A binder for this carboxymuconolactone decarboxylase family protein has to cover a chemically mixed surface. Aromatic and aliphatic side chains on the target's helices lie beside arginines, lysines and carboxylates, and burying the greasy parts risks stripping water from the charged ones.

Target sequence: MVMTVWDSTGLSPEDQPRFEYVNREQISDDLKEVFDSIVGSQRGVGTLSNGALPGPFNGWMYTDPEMARALDDIGMAIRSNTTNVPKTMKEVAICVIGAHFRSNVEFWAHSRIALAAGVRQDVLDSIYSGEEPSFHDTEEERHQKAAYDMAEEYLRNYRVSDGTYQGVLDLLGSEKSMIELVLVMGHYIGLATQLNILRVPNPGDKQFFTN

Starting minibinder, 70 residues: KKKSIFDAETDEDAAKELVAALRYAAMDGEIPDVLDPSKPNGLGNPNSPVYKLMKKVMGDDYEDLLDELR

All structures and binding outcomes here are computed predictions, not measurements. Each variant is compared with the parent sequence, meaning the best design up to that point, and mutations always refer to the binder.

## Variant 1: M27H

Met27, in the binder's first helix, only grazes target Ser41 and Gln42. If you make M27H, predicted binding stays put. The histidine rests against target Arg79, while binder Asn41 loses its hydrogen bond to the backbone of target Gly118. These changes may offset each other, and Met27 stays.

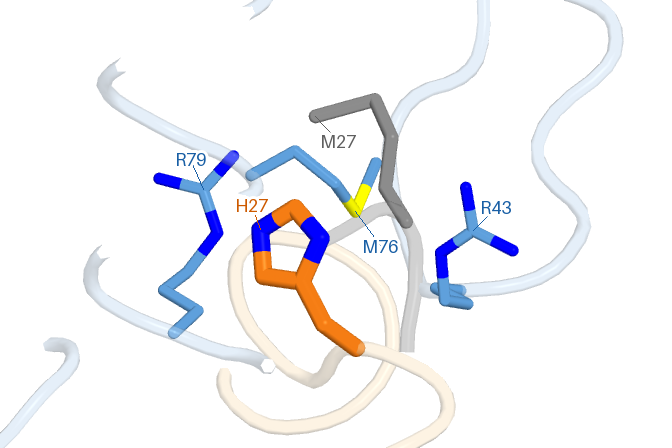
M27H near target Arg43, Met76 and Arg79, with the old binder overlaid on the new pose, the old side chain in gray, the new one in orange and target residues in blue. These views use one predicted model apiece and draw its polar contacts as dashes; the discussion ignores those that don't recur across predictions.

## Variant 2: R23I + Y24V

In helix 1, binder Arg23 brushes target Arg43 and Val45, while Tyr24 lies against target Phe57 and Ala109. Per the model, R23I + Y24V probably lowers affinity. No reliable bound arrangement emerges. Valine may be too short to replace the tyrosine ring, but the two mutations cannot be separated, and neither is kept.

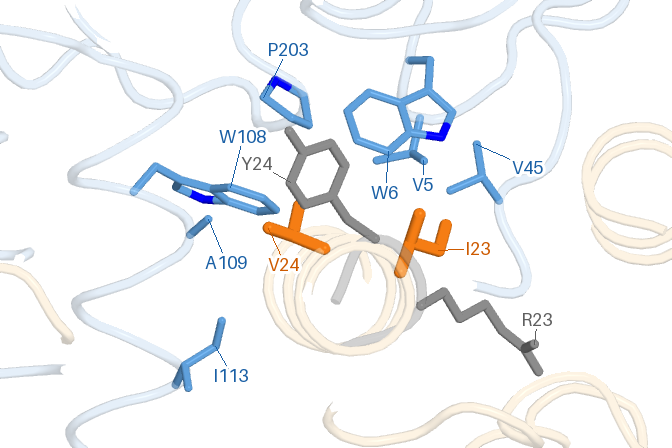
R23I + Y24V, with target residues including Val45, Trp108, Ala109 and Pro203.

## Variant 3: E30F

Binder Glu30, in helix 2, leans on target Arg79 and forms a salt bridge with target Lys87. With the parent sequence as the baseline, E30F leaves predicted affinity about level. The phenylalanine finds no lasting partner and binder Tyr24 loses target Ala109, though binder Ile31 now meets Lys87. The salt bridge seems dispensable here, but the parent is retained.

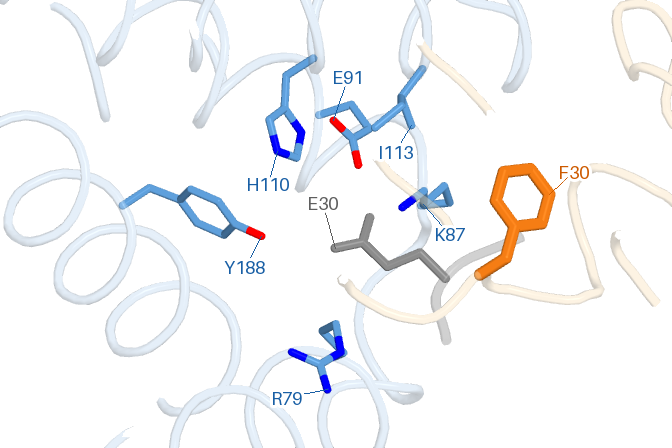
E30F amid target Arg79, Lys87, Glu91 and Ile113.

## Variant 4: A26K + D33E

Binder Ala26, in helix 1, touches target Arg43, while Asp33 in helix 2 has no consistent contact. In the A26K + D33E variant, the binder's modelled hold is stronger.

Lys26 still lies against Arg43, and binder Met27 gains target Val45. Glu33 now reaches target Lys87 and hydrogen-bonds to its backbone. Glutamate's extra methylene plausibly supplies that reach, although the pair shares the credit. Both mutations carry forward.

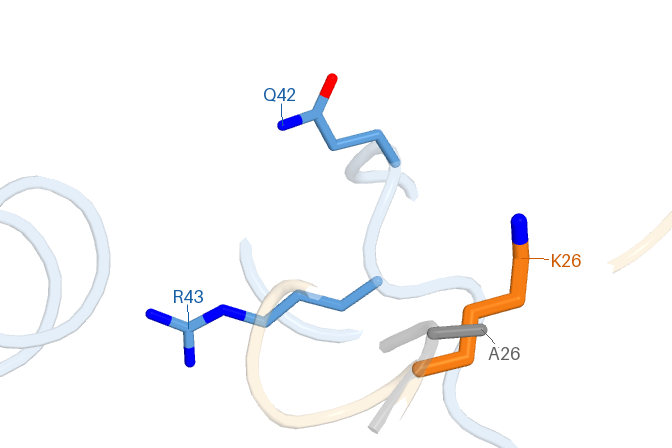
A26K beside target Gln42 and Arg43.

## Variant 5: K26D

Binder Lys26 sits against target Arg43, another positive side chain. Make K26D, and computed binding stays about the same. Aspartate forms a salt bridge with Arg43 and a hydrogen bond to the backbone of target Gly44. Nearby, binder Tyr24 trades target Ala109 for Pro54 and Gly55, and binder Met27 loses target Val45 and Phe57. The lost packing may cancel the better charge match. Lys26 stays.

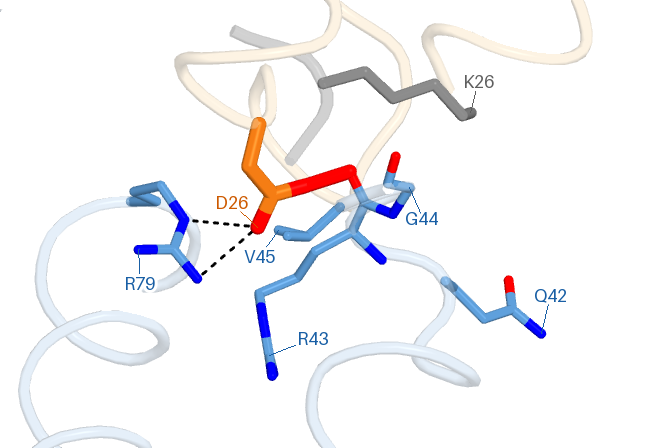
K26D with target Gln42, Arg43, Gly44, Val45 and Arg79.

## Variant 6: A25L

Binder Ala25, in helix 1, nestles against target Ile113. The model suggests that A25L lowers affinity. Leucine touches both Ile113 and target Ala109, but hydrogen bonds disappear elsewhere: binder Ile5, Glu33 and Leu43 lose theirs to target Arg112, Lys87 and Ala116, respectively. The larger side chain probably props the binder out of position, so Ala25 is retained.

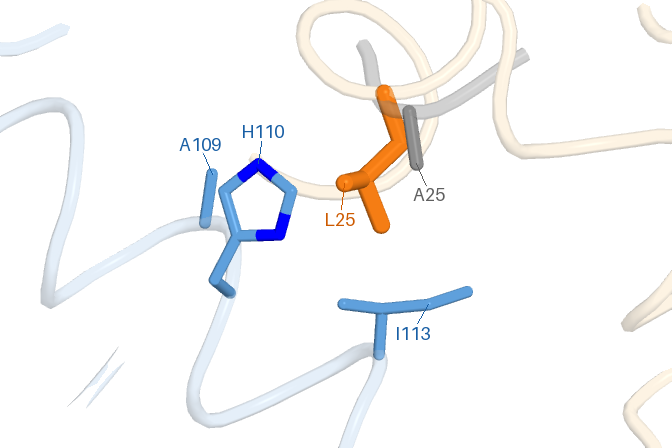
A25L against target Ala109, His110 and Ile113.

## Variant 7: E17Y + I31W

Binder Glu17, in helix 1, lies against target Trp108 and hydrogen-bonds to it, close to the like charge of target Asp205. Binder Ile31, in helix 2, contacts target Lys87. Relative to the parent sequence, E17Y + I31W lowers predicted affinity sharply. The binder can no longer be placed with confidence. Losing the carboxylate, adding bulky rings, or both could be responsible, and the pair is dropped.

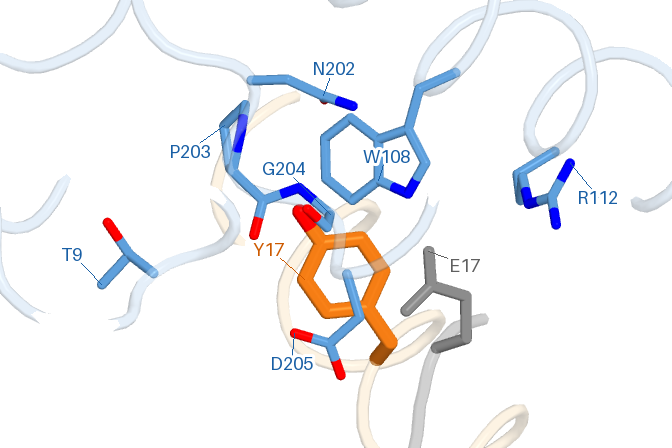
E17Y overlaid on the earlier design's pose, near target Trp108, Arg112 and Asp205.

## Variant 8: K26E

The parent's Lys26 rests on target Arg43. In the K26E variant, the predicted hold is essentially unchanged. Glutamate pairs with Arg43, hydrogen-bonds to its backbone and touches target Gln42 and Arg79. Some packing is gained elsewhere, including on target Ile113, but binder Met27 again loses target Val45 and Phe57, and binder Tyr24 loses target Ala109. As with aspartate, this looks like an even trade, and Lys26 stays.

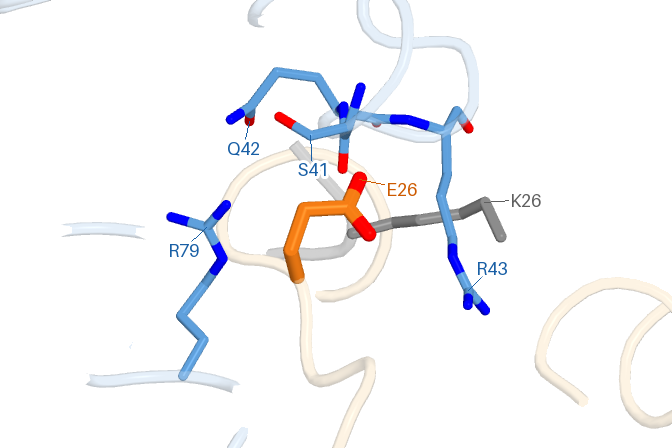
K26E with target Ser41, Gln42, Arg43 and Arg79.

## Variant 9: E33D + L43E

Binder Glu33 contacts target Lys87 and hydrogen-bonds to its backbone. Leu43, in a binder loop, covers target Ala116 and shares a backbone hydrogen bond with it. If you make E33D + L43E, expected binding goes down. The resulting complex is too uncertain to read contacts from. Shortening residue 33 may cost its reach, and a charge at 43 may suit the alanine surface poorly. Neither mutation is kept.

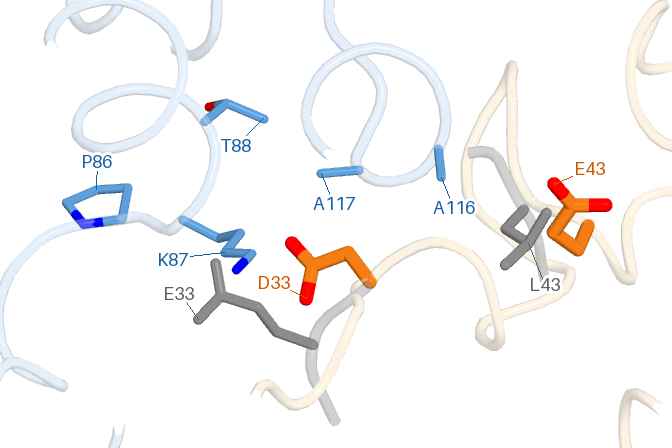
E33D + L43E near target Lys87, Ala116 and Ala117.

## Variant 10: E30I

In the current parent, Glu30 only skims target Lys87 and Ile113. Per the model, E30I probably reduces affinity. Isoleucine settles against both residues, so the contacts do not explain the drop. Since phenylalanine is tolerated here in the starting design, lost charge alone is a weak explanation, and a beta-branched side chain may simply fit this helix badly. Glu30 stays.

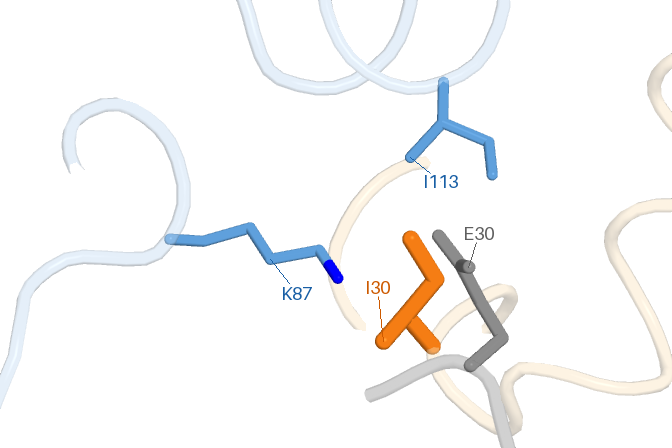
E30I beside target Lys87 and Ile113.

## Variant 11: E17M

This mutation replaces only binder Glu17, the hydrogen-bond partner of target Trp108. Against the parent baseline, E17M causes a large fall in predicted affinity, with no dependable binding geometry. Methionine has similar length and flexibility but is a poor hydrogen-bond acceptor, which suggests that the carboxylate matters despite nearby target Asp205. Its loss could also account for variant 7. Glu17 is retained.

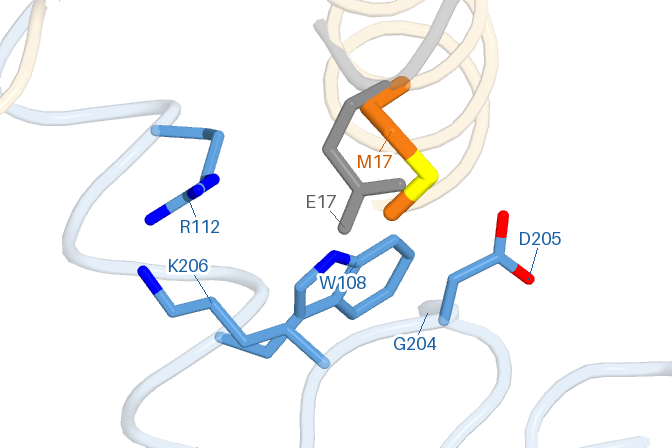
E17M overlaid on the earlier design's pose, with target Trp108, Arg112, Gly204, Asp205 and Lys206.

## Variant 12: A21F

Binder Ala21, in helix 1, faces target Trp108 and Arg112 and touches both. In the A21F variant, the computed hold is stronger. The ring keeps both contacts and extends to target Ile113, probably burying nonpolar surface that a methyl group cannot cover.

The binder also shifts: its Ser4 and Ile5 gain packing on target Gln121 and Asp125, and its Glu17 forms a salt bridge with Arg112. Binder Leu18 loses contact with that arginine, Ile5 loses its hydrogen bond to it, and Tyr24 leaves target Val105. A21F carries forward.

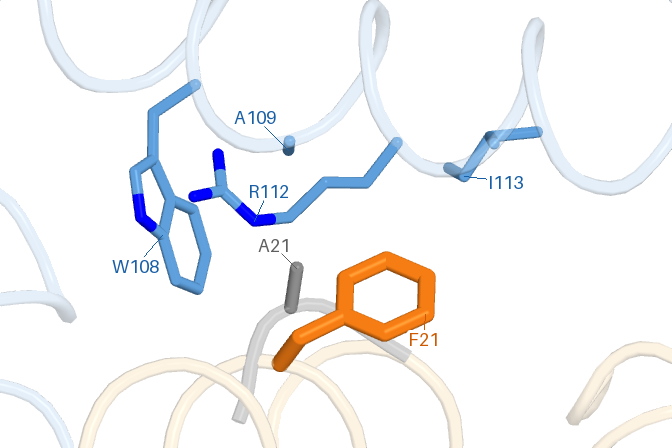
A21F among target Trp108, Ala109, Arg112 and Ile113.

## Variant 13: L18D

Binder Leu18, in helix 1, now has no stable contact with the target. Make L18D, and predicted binding goes up by a wide margin. Aspartate takes over the salt bridge to target Arg112 from binder Glu17, and binder Lys16 pairs with target Asp205. Farther away, binder Glu30 meets target Ile113 but nears the like-charged target Glu91, and binder Pro32 leaves target Ala116.

The likely benefit is that an idle hydrophobic residue becomes a counter-charge for an arginine within the interface. L18D joins the parent sequence.

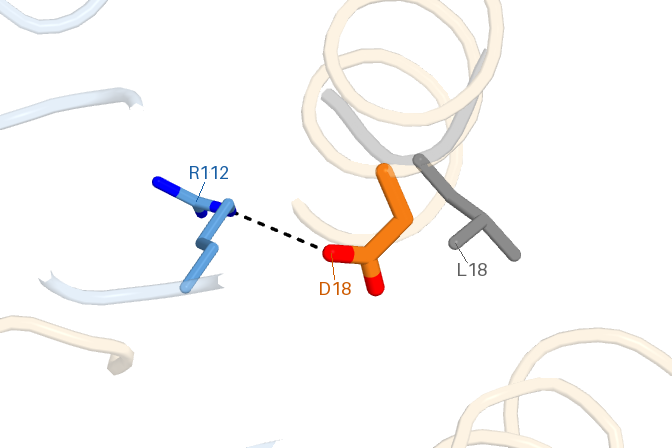
L18D and target Arg112.

## Variant 14: M27L + L43Y

Binder Met27 now lies against target Trp6, Val45, Pro54 and Phe57, while loop residue Leu43 hardly reaches target Ala116. According to the model, M27L + L43Y probably boosts affinity.

Leu27 tucks among target Ile38, Val39, Gly46, Leu53 and Pro54, and Tyr43 rests on Ala116. Binder Tyr24 exchanges target Trp6 for Pro54 and Phe57, binder Glu17 gains target Lys206, and binder Val34 loses Ala116. Better nonpolar fit at either mutated site could explain the gain. Both mutations are kept.

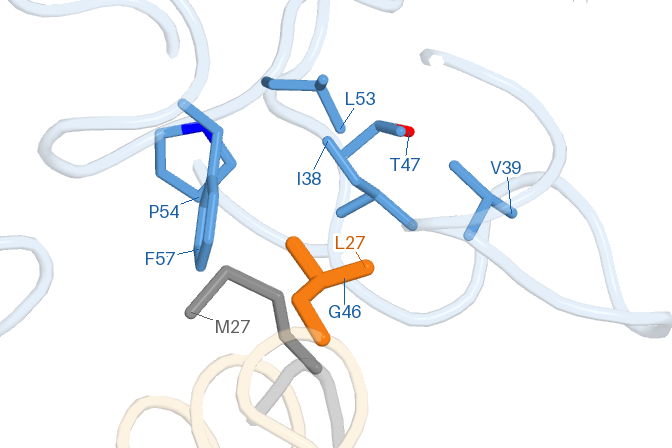
M27L with target residues including Ile38, Val39, Leu53, Pro54 and Phe57.

## Variant 15: A20V + K26R

In helix 1, binder Ala20 touches target Trp108, and Lys26 now contacts target Val45. Compared with the parent sequence, A20V + K26R keeps modelled affinity near baseline. Valine adds target Pro203 to the tryptophan contact, and arginine stays on Val45. Both seem to do much the same job as the residues they replace, so the parent stands.

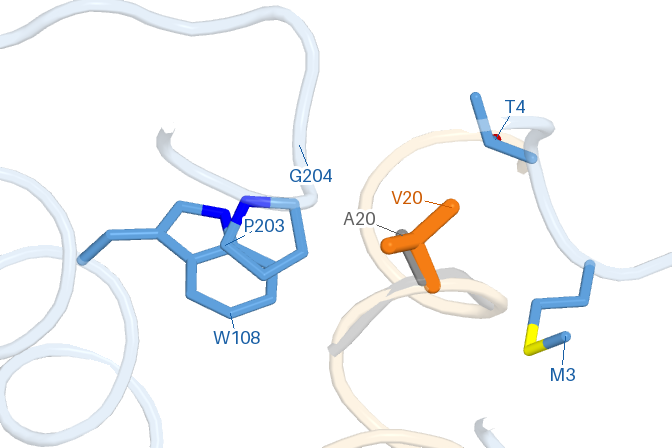
A20V near target Trp108, Pro203 and Gly204.

## Variant 16: E68K

Binder Glu68, in helix 4, touches target Val45 and hydrogen-bonds through its backbone to target Gln42. In the E68K variant, the expected hold is about the same. Lysine only brushes Gln42, while binder Arg23 gains hydrogen bonds to the backbone of target Gly44 and Thr47. Either these compensate or position 68 contributes little. Glu68 stays.

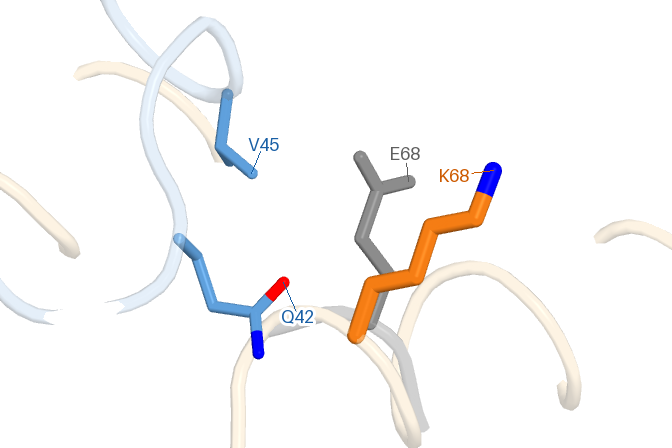
E68K beside target Gln42 and Val45.

## Variant 17: E17D + R23K

Binder Glu17 hydrogen-bonds to target Trp108 and to the backbone of target Asp205 and Lys206, while binder Arg23 lightly touches target Val45 and Gly46. If you make E17D + R23K, predicted binding stays put. Asp17 keeps the bonds to Trp108 and Asp205 and, though it loses Lys206, forms a salt bridge with target Arg112. Lys23 rests on Val45. A shorter carboxylate apparently serves in this combination, but neither mutation carries forward.

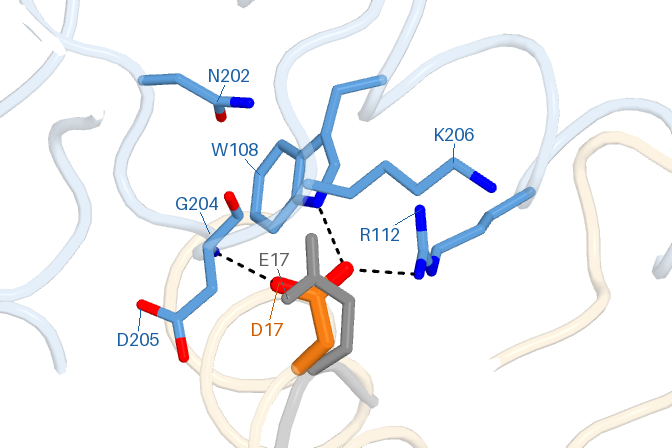
E17D with target Trp108, Arg112, Gly204, Asp205 and Lys206.

## What this target wants

The best design overall is variant 14, which carries L18D + A21F + A26K + M27L + D33E + L43Y. It is predicted to bind far better than the starting design, and its interface is modelled with confidence.

Final sequence: KKKSIFDAETDEDAAKEDVAFLRYAKLDGEIPEVLDPSKPNGYGNPNSPVYKLMKKVMGDDYEDLLDELR

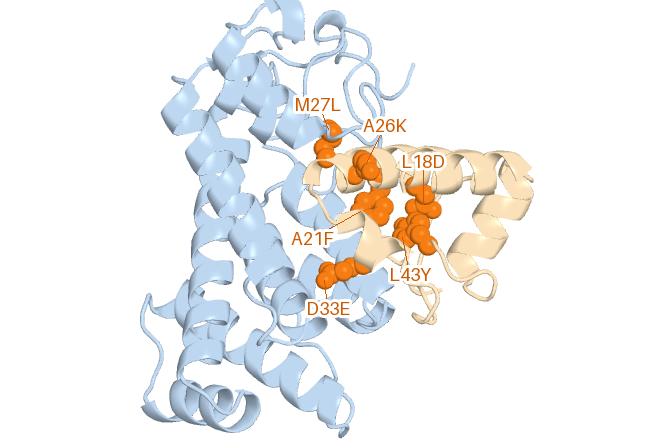
The whole final complex, with the target in pale blue, the binder in pale orange and side chains that differ from the start as orange spheres.

The predictions favor a first helix that meets target Trp108 and Arg112 with both polar and nonpolar groups. On the binder, that means a carboxylate at 17 for the tryptophan and the nearby loop backbone, an aspartate at 18 for the arginine, and a phenylalanine at 21 lying across both.

Around this core, they favor broad nonpolar coverage from binder Tyr24 and Leu27, with Glu33 reaching target Lys87 and Tyr43 covering target Ala116, although the evidence for these choices comes from paired mutations. Binder Ser4, Ile5 and Phe6 contact the region around target Gln121, Leu124 and Asp125 in both the starting and final designs, but their preferences are untested. Binder positions 26 and 68 tolerate either charge, and an added salt bridge at 26 brings no predicted gain.

The changes to avoid in the binder, going by the predictions, are removing the carboxylate at 17 above all, enlarging Ala25 to leucine, and placing isoleucine at 30. The pairs R23I + Y24V and E33D + L43E are also disfavored.